The target was cofilin from Penicillium.

Target sequence: MSNPSGISIADECMSAFNQLRSGPEATRPKFIIYKISDNNKSVMVEETSTVKDYEFFRRKLSAAVDKDGNPAPRYAIYDMEYDLGSEGKRTKAVFVHWGPCHASIKLSMLYASSVQQFKRAFGLNVSFFADSLEELEWAVVLKEVSGGQT

Starting binder sequence: MKEEAEEVRAKAYEIVIQFRKKYSDVDPELMEELQEEFFEAFDELPFTIEDLIDMVEWMERKMERVNKEKLQ

Here is the predicted structure of the unmutated complex.
Amino acid sequence: MSNPSGISIADECMSAFNQLRSGPEATRPKFIIYKISDNNKSVMVEETSTVKDYEFFRRKLSAAVDKDGNPAPRYAIYDMEYDLGSEGKRTKAVFVHWGPCHASIKLSMLYASSVQQFKRAFGLNVSFFADSLEELEWAVVLKEVSGGQT
Amino acid sequence: MKEEAEEVRAKAYEIVIQFRKKYSDVDPELMEELQEEFFEAFDELPFTIEDLIDMVEWMERKMERVNKEKLQ
């Protein structure tokens, strides 16, 4: 059945995610920032980084701008590390939907309407939405990621 | 097919009615702008009910942020 197309997801998006999840330790990305292309048709990789510093990620993500220089939304994945005590440290790929309060409403709606397609493509059931630097603070994200788990 | 699209459209109107009831006193101008953009997106892209729920949840978060800023 031929349907009107939704937003497409460039092959590089899954490639980067696979590297984050299973790439060699020395070269695997710690985070990926994705954007929807300026023609509003595809999700693409904007940046990957191996820097193991959450504040670096937080500043990179929150600095996102649109073509006019205004704050802009993004999707991102950060490989969050947490401690399981005697079992050592574990990591979890945390999906972040960055939707800053003052981004254009049209662009923000595009990201909001596309998020389920993106999550389904990557097998991610949980998204963490943040509209401000306060909501991206490590303690806030960690609480949300771990808060219902027992 | 046409019946399924009509069901999704009917749900979209219902969702917006509830949004308007909840936020009519917070920022009426922003409420109207968000509603307009919601339907513009809806008319241009195929949506499921799950997509509509995500869109309105974002609209609600936006309105809640504005409400908090006005109360400061």

All structures and binding effects described here were computed, and none were measured.

## Design 1: P46V

Our model estimated that P46V greatly diminished binding. The binder's loop residue Pro46 had rested against target Pro4, but with valine the complex could not be placed reliably. Valine may have suited the loop's shape poorly. The starting design remained the running best.

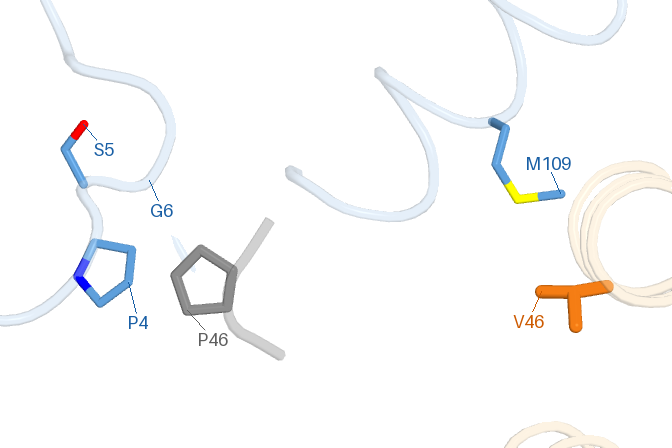
P46V overlaid on the earlier pose near target Pro4, Ser5 and Gly6, with the old side chain gray, the new one orange and target residues blue. Here and below, any dashes link polar atoms that lie close in one sampled model; the text counts only contacts that most of the models share.

## Design 2: P46R

For the P46R variant, predicted binding was far worse. A long, charged side chain replaced the compact ring beside target Pro4, and again no trustworthy arrangement emerged, leaving the cause uncertain. Pro46 stayed.

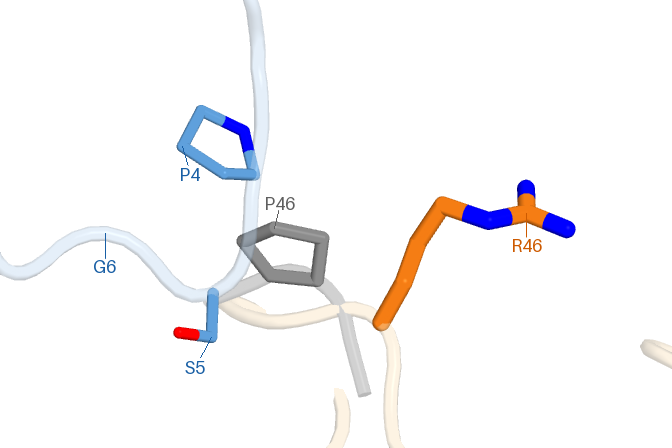
P46R beside target Pro4, Ser5 and Gly6.

## Design 3: L45R

With L45R, the binder's modelled hold on the target tightened. Leu45, in the same loop, had only grazed target Leu110. Arginine reached target Gly6 and hydrogen-bonded to Ser113, including its backbone, and to Ser114. Its length and hydrogen-bond donors probably suited this polar patch, outweighing a lost salt bridge between binder Glu50 and target Arg120. This became the running best.

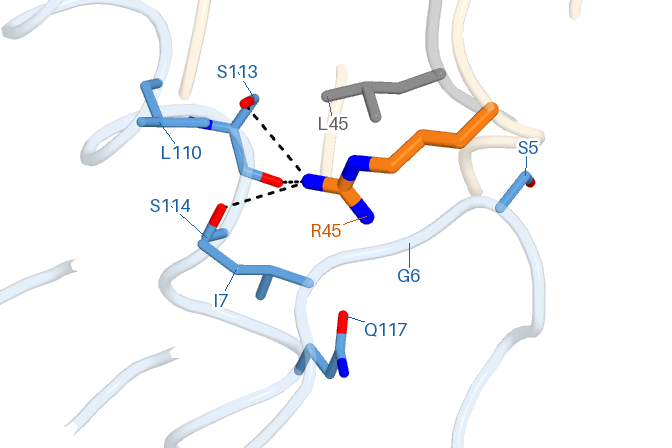
L45R with target Gly6, Leu110, Ser113 and Ser114.

## Design 4: L34F/E40D/F47Y/R65A

Our model estimated that L34F/E40D/F47Y/R65A sharply weakened binding. Phe34 only brushed target Ile105 and Met109, whereas leucine had sat firmly against Ile105. Tyr47 kept the contact with target Ser113. The shorter Asp40 lost the salt bridge to target Lys106, and Ala65 gave up target Cys101 and the bridge to Asp131.

Elsewhere, binder Phe38 gained target Met109 while binder Trp58 lost Ala112. The broken charge pairs were plausible causes, but no mutation could be singled out, and the set was dropped.

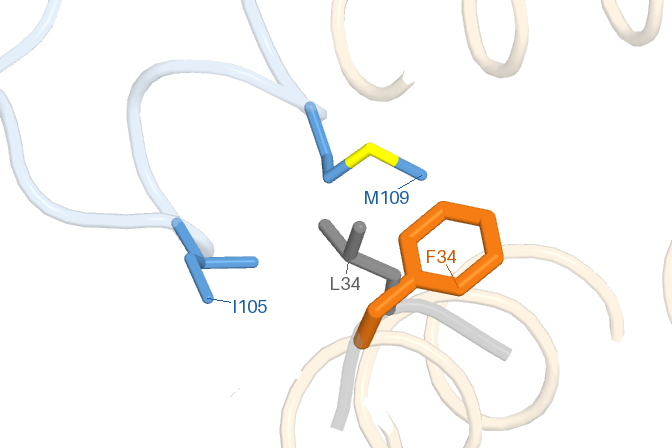
L34F beside target Ile105 and Met109.

## Design 5: A41Q

For the A41Q variant, computed binding was much worse. Ala41, in the binder's second helix, had lightly touched target Met109. With glutamine there was no dependable pose to interpret. The larger side chain may have been hard to accommodate among these particular neighbors. The running best was unchanged.

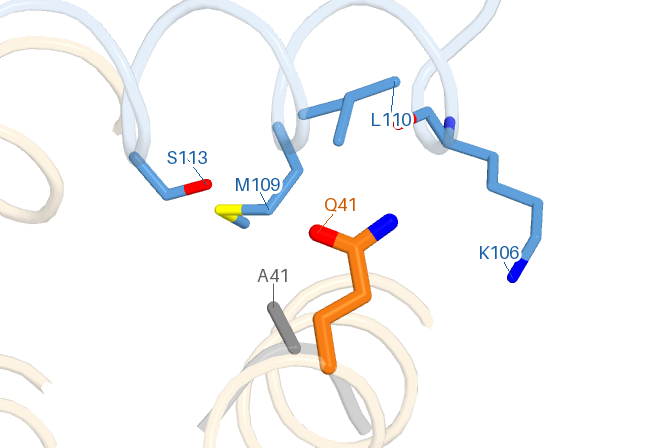
A41Q overlaid on the earlier pose near target Lys106, Met109, Leu110 and Ser113.

## Design 6: D51N

With D51N, the predicted hold loosened greatly, and the binder's position became uncertain. Asp51, in the third helix, had made only glancing contact with target Ser113, Gln116 and Arg120. Asparagine is similar in size but neutral, so a negative charge near Arg120 may have mattered even without a salt bridge. Asp51 was retained.

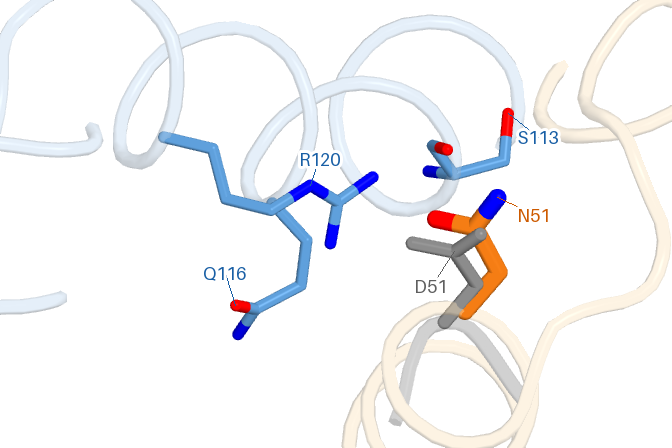
D51N overlaid on the earlier pose near target Ser113, Gln116 and Arg120.

## Design 7: R61E

Our model estimated that R61E severely reduced binding. Arg61, also in the third helix, had lain against target Phe129 and formed salt bridges with Asp131 and Glu135. Glutamate gave no reliable complex, plausibly because its negative charge repelled those acidic residues. The mutation was discarded.

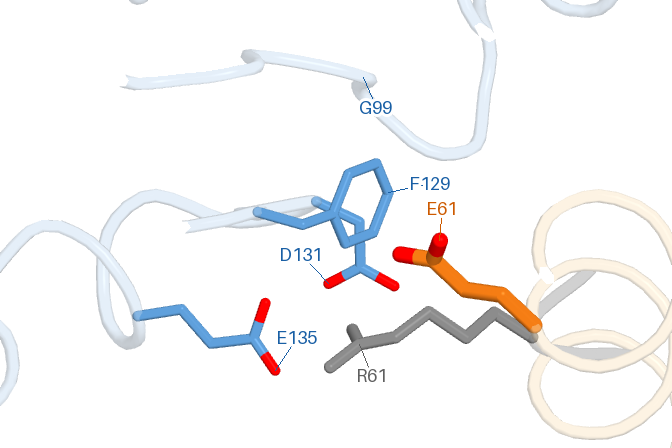
R61E overlaid on the earlier pose near target Phe129, Asp131 and Glu135.

## Design 8: R61D

The R61D variant was predicted to bind far worse. Aspartate kept none of arginine's contacts. Binder Glu50 regained its bridge to target Arg120, but binder Glu37 lost its bridge to Lys106, and binder Arg65 left Cys101. Both acidic replacements thus suggested that this patch preferred a positive partner, and Arg61 stayed.

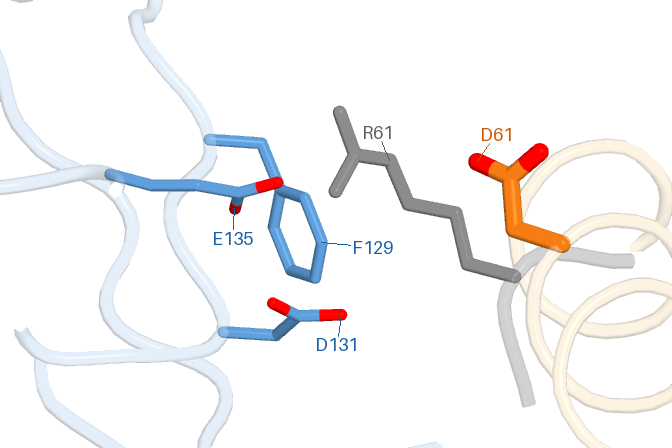
R61D facing target Phe129, Asp131 and Glu135.

## Design 9: E50R

With E50R, the computed hold loosened considerably. Old and new side chains alike leaned on target Gln116 from the third helix, so the contacts did not explain the drop. Repulsion from nearby target Arg120 was one possibility. Glu50 was kept.

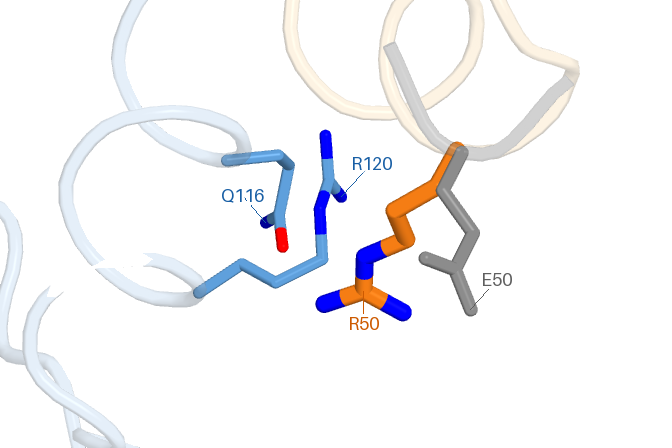
E50R near target Gln116 and Arg120.

## Design 10: W58D

Our model estimated that W58D drastically diminished binding. Trp58, in the third helix, had covered target Ile105, Ser108, Met109, Ala112 and Phe129. Aspartate yielded no credible pose. A small, charged group probably could not cover this largely nonpolar surface, and burying it would mean stripping away its water. Trp58 remained.

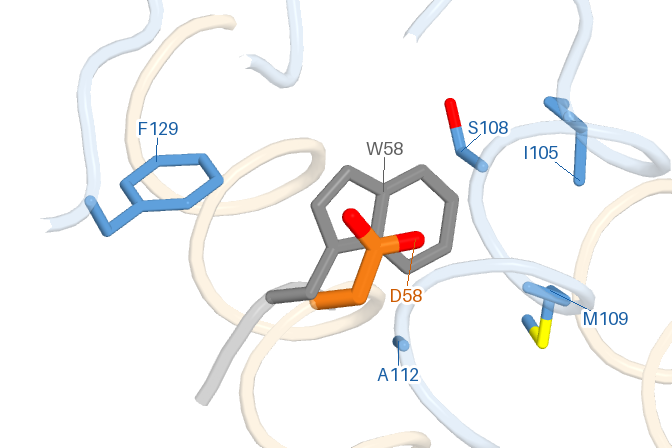
W58D with target Ile105, Ser108, Met109, Ala112 and Phe129.

## Design 11: M59F

For the M59F variant, predicted binding was much worse. Met59 had nestled against target Met109, which phenylalanine only skimmed. Binder Phe38 picked up Met109, but binder Arg45 lost its hydrogen bond to the Ser113 backbone, and binder Trp58 lost Ile105. A rigid ring apparently fitted less well than flexible methionine, and it was not adopted.

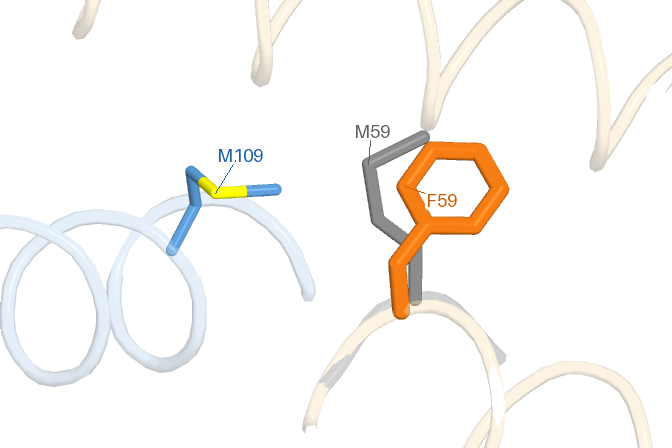
M59F beside target Met109.

## Design 12: E33F/E37R/F38N/E69D

With E33F/E37R/F38N/E69D, the modelled hold loosened dramatically, and no pose could be trusted. In the second helix, Glu33 and Glu37 had touched target Ile105, and Glu37 had paired with Lys106. Binder Phe38 and Glu69 had only grazed target Met109 and His102, respectively. Arg37 may have repelled Lys106, or Asn38 may have weakened nonpolar packing, but these effects could not be separated. None was carried forward.

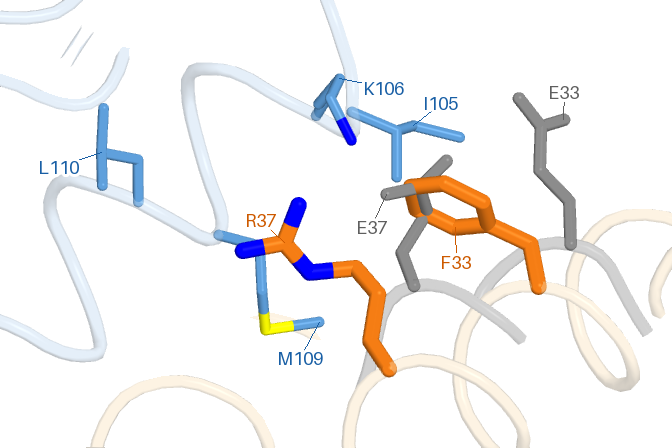
E37R and E33F overlaid on the earlier pose near target Ile105, Lys106 and Met109.

## Design 13: W58Y

Our model estimated that W58Y left binding about the same. Tyrosine retained target Ser108 and Met109 but lost Ile105, Ala112 and Phe129. Binder Met55 took up Ala112 and binder Lys62 took up Ile105, while binder Arg45 lost Gly6 and a hydrogen bond to Ser113. A smaller aromatic ring seemed sufficient when neighbors shared the surface. The running best kept tryptophan.

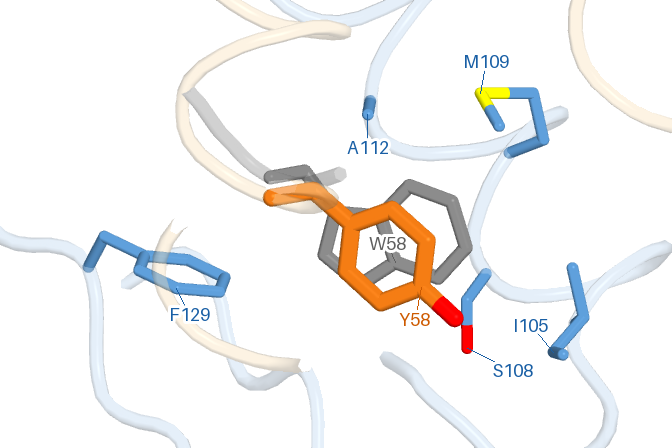
W58Y with target Ile105, Ser108, Met109, Ala112 and Phe129.

## Design 14: R45S

The R45S variant was expected to bind worse. Serine made only faint contact with target Ser5, giving up Gly6 and the hydrogen bonds to Ser113 and Ser114. Polarity alone was apparently insufficient without arginine's reach, so Arg45 stayed.

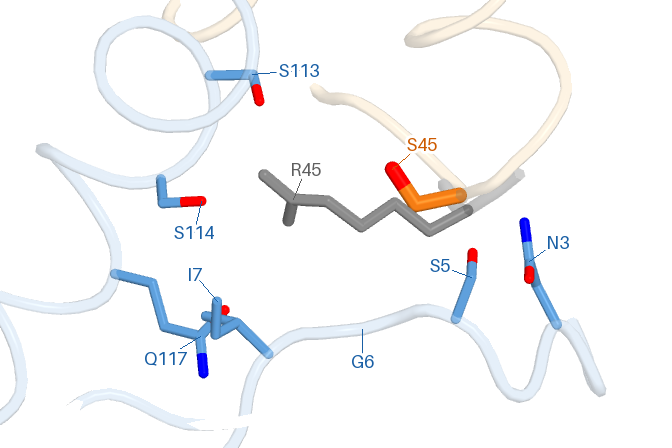
R45S near target Ser5, Gly6, Ser113 and Ser114.

## Design 15: F47L

With F47L, the predicted hold tightened. Phe47, in the binder's loop, had pressed against target Ser113, whereas leucine scarcely met it. Contacts alone did not explain the gain, though a smaller nonpolar side chain may have let the loop settle more comfortably. The running best now carried L45R/F47L.

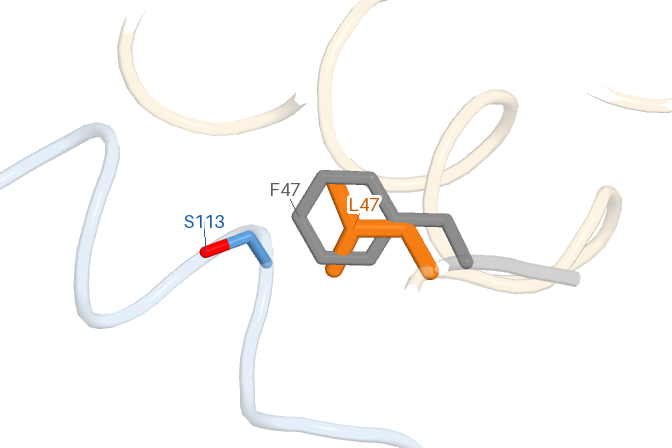
F47L beside target Ser113.

## Design 16: W58Y

Our model estimated that W58Y, now alongside Leu47, made no appreciable difference to binding. Tyrosine again kept only target Ser108 and Met109 from tryptophan's footprint, while binder Asp54 gained contact with target Val115. This supported the inference that either aromatic ring could serve. Trp58 was retained.

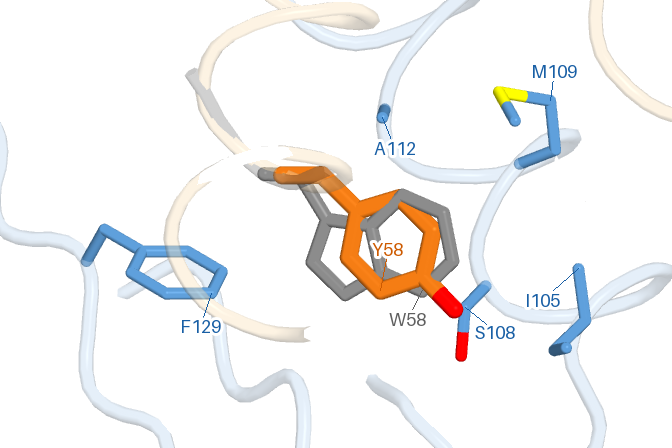
W58Y among target Ile105, Ser108, Met109, Ala112 and Phe129.

## Design 17: E37A/A41Q/P46N/R65H

For the E37A/A41Q/P46N/R65H variant, predicted binding was better, and it became the running best. Ala37 gave up target Ile105 and the salt bridge to Lys106 but lay against Lys106 and Met109. Binder Glu36 now bridged to Lys106, and binder Leu30 met Ile105. Gln41 went beyond alanine's light touch, fitting against target Met109 and Ser113 and hydrogen-bonding to the serine.

Asn46 exchanged proline's contacts with target Pro4 and Ser5 for a hydrogen bond to the Pro4 backbone. His65 kept target Cys101 and replaced the salt bridge to Asp131 with close contact and a hydrogen bond.

No single mutation could be credited. A41Q had fared very poorly in design 5, so its effect apparently depended on context. Perhaps Ala37, one helical turn away, made room for it. Proline also proved replaceable at position 46 in this setting.

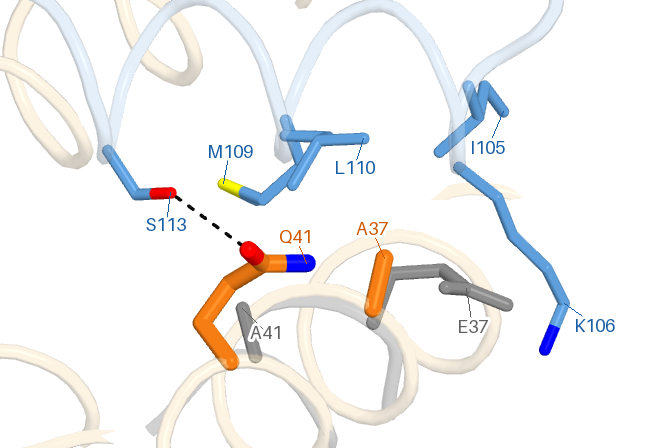
E37A and A41Q with target Ile105, Lys106, Met109 and Ser113.

## What the predictions favored

Design 17 was the best overall, carrying E37A/A41Q/L45R/P46N/F47L/R65H. It had a confidently modelled interface and was predicted to bind far better than the starting design.

Final binder sequence: MKEEAEEVRAKAYEIVIQFRKKYSDVDPELMEELQEAFFEQFDERNLTIEDLIDMVEWMERKMEHVNKEKLQ

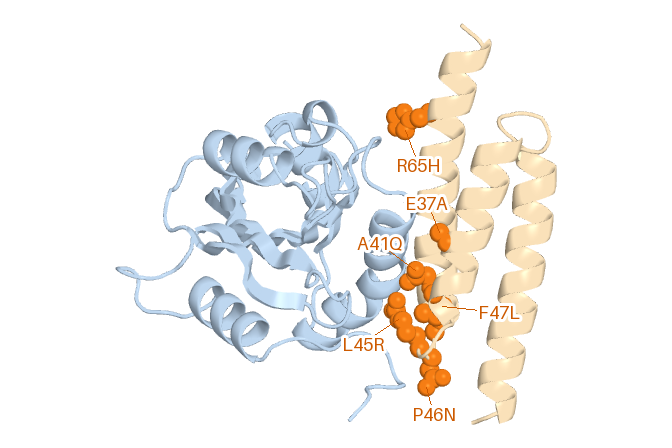
The whole final complex, with the target pale blue, the binder pale orange and side chains that differ from the start as orange spheres.

The predictions favored nonpolar cover for the target helix around Ile105, Met109 and Ala112. This came from an aromatic residue at binder position 58, either tryptophan or tyrosine, and flexible methionine at 59, supported by Leu30, Phe38 and Met55.

Around that center, they favored complementary charges. Binder Arg61 faced target Asp131 and Glu135, binder Glu36 and Glu40 paired with target Lys106, and acidic residues at binder positions 50 and 51 lay near target Gln116 and Arg120.

In the loop, they favored a long hydrogen-bond donor, arginine, at binder position 45 to reach target Ser113, and leucine over phenylalanine at 47. Binder Ala37, Gln41, Asn46 and His65 were supported only as a group.

The changes to avoid, by these predictions, were acidic residues at binder positions 58 or 61, arginine at 50, a neutral amide at 51, phenylalanine at 59, short serine at 45, valine or arginine at 46, and glutamine at 41 introduced on its own.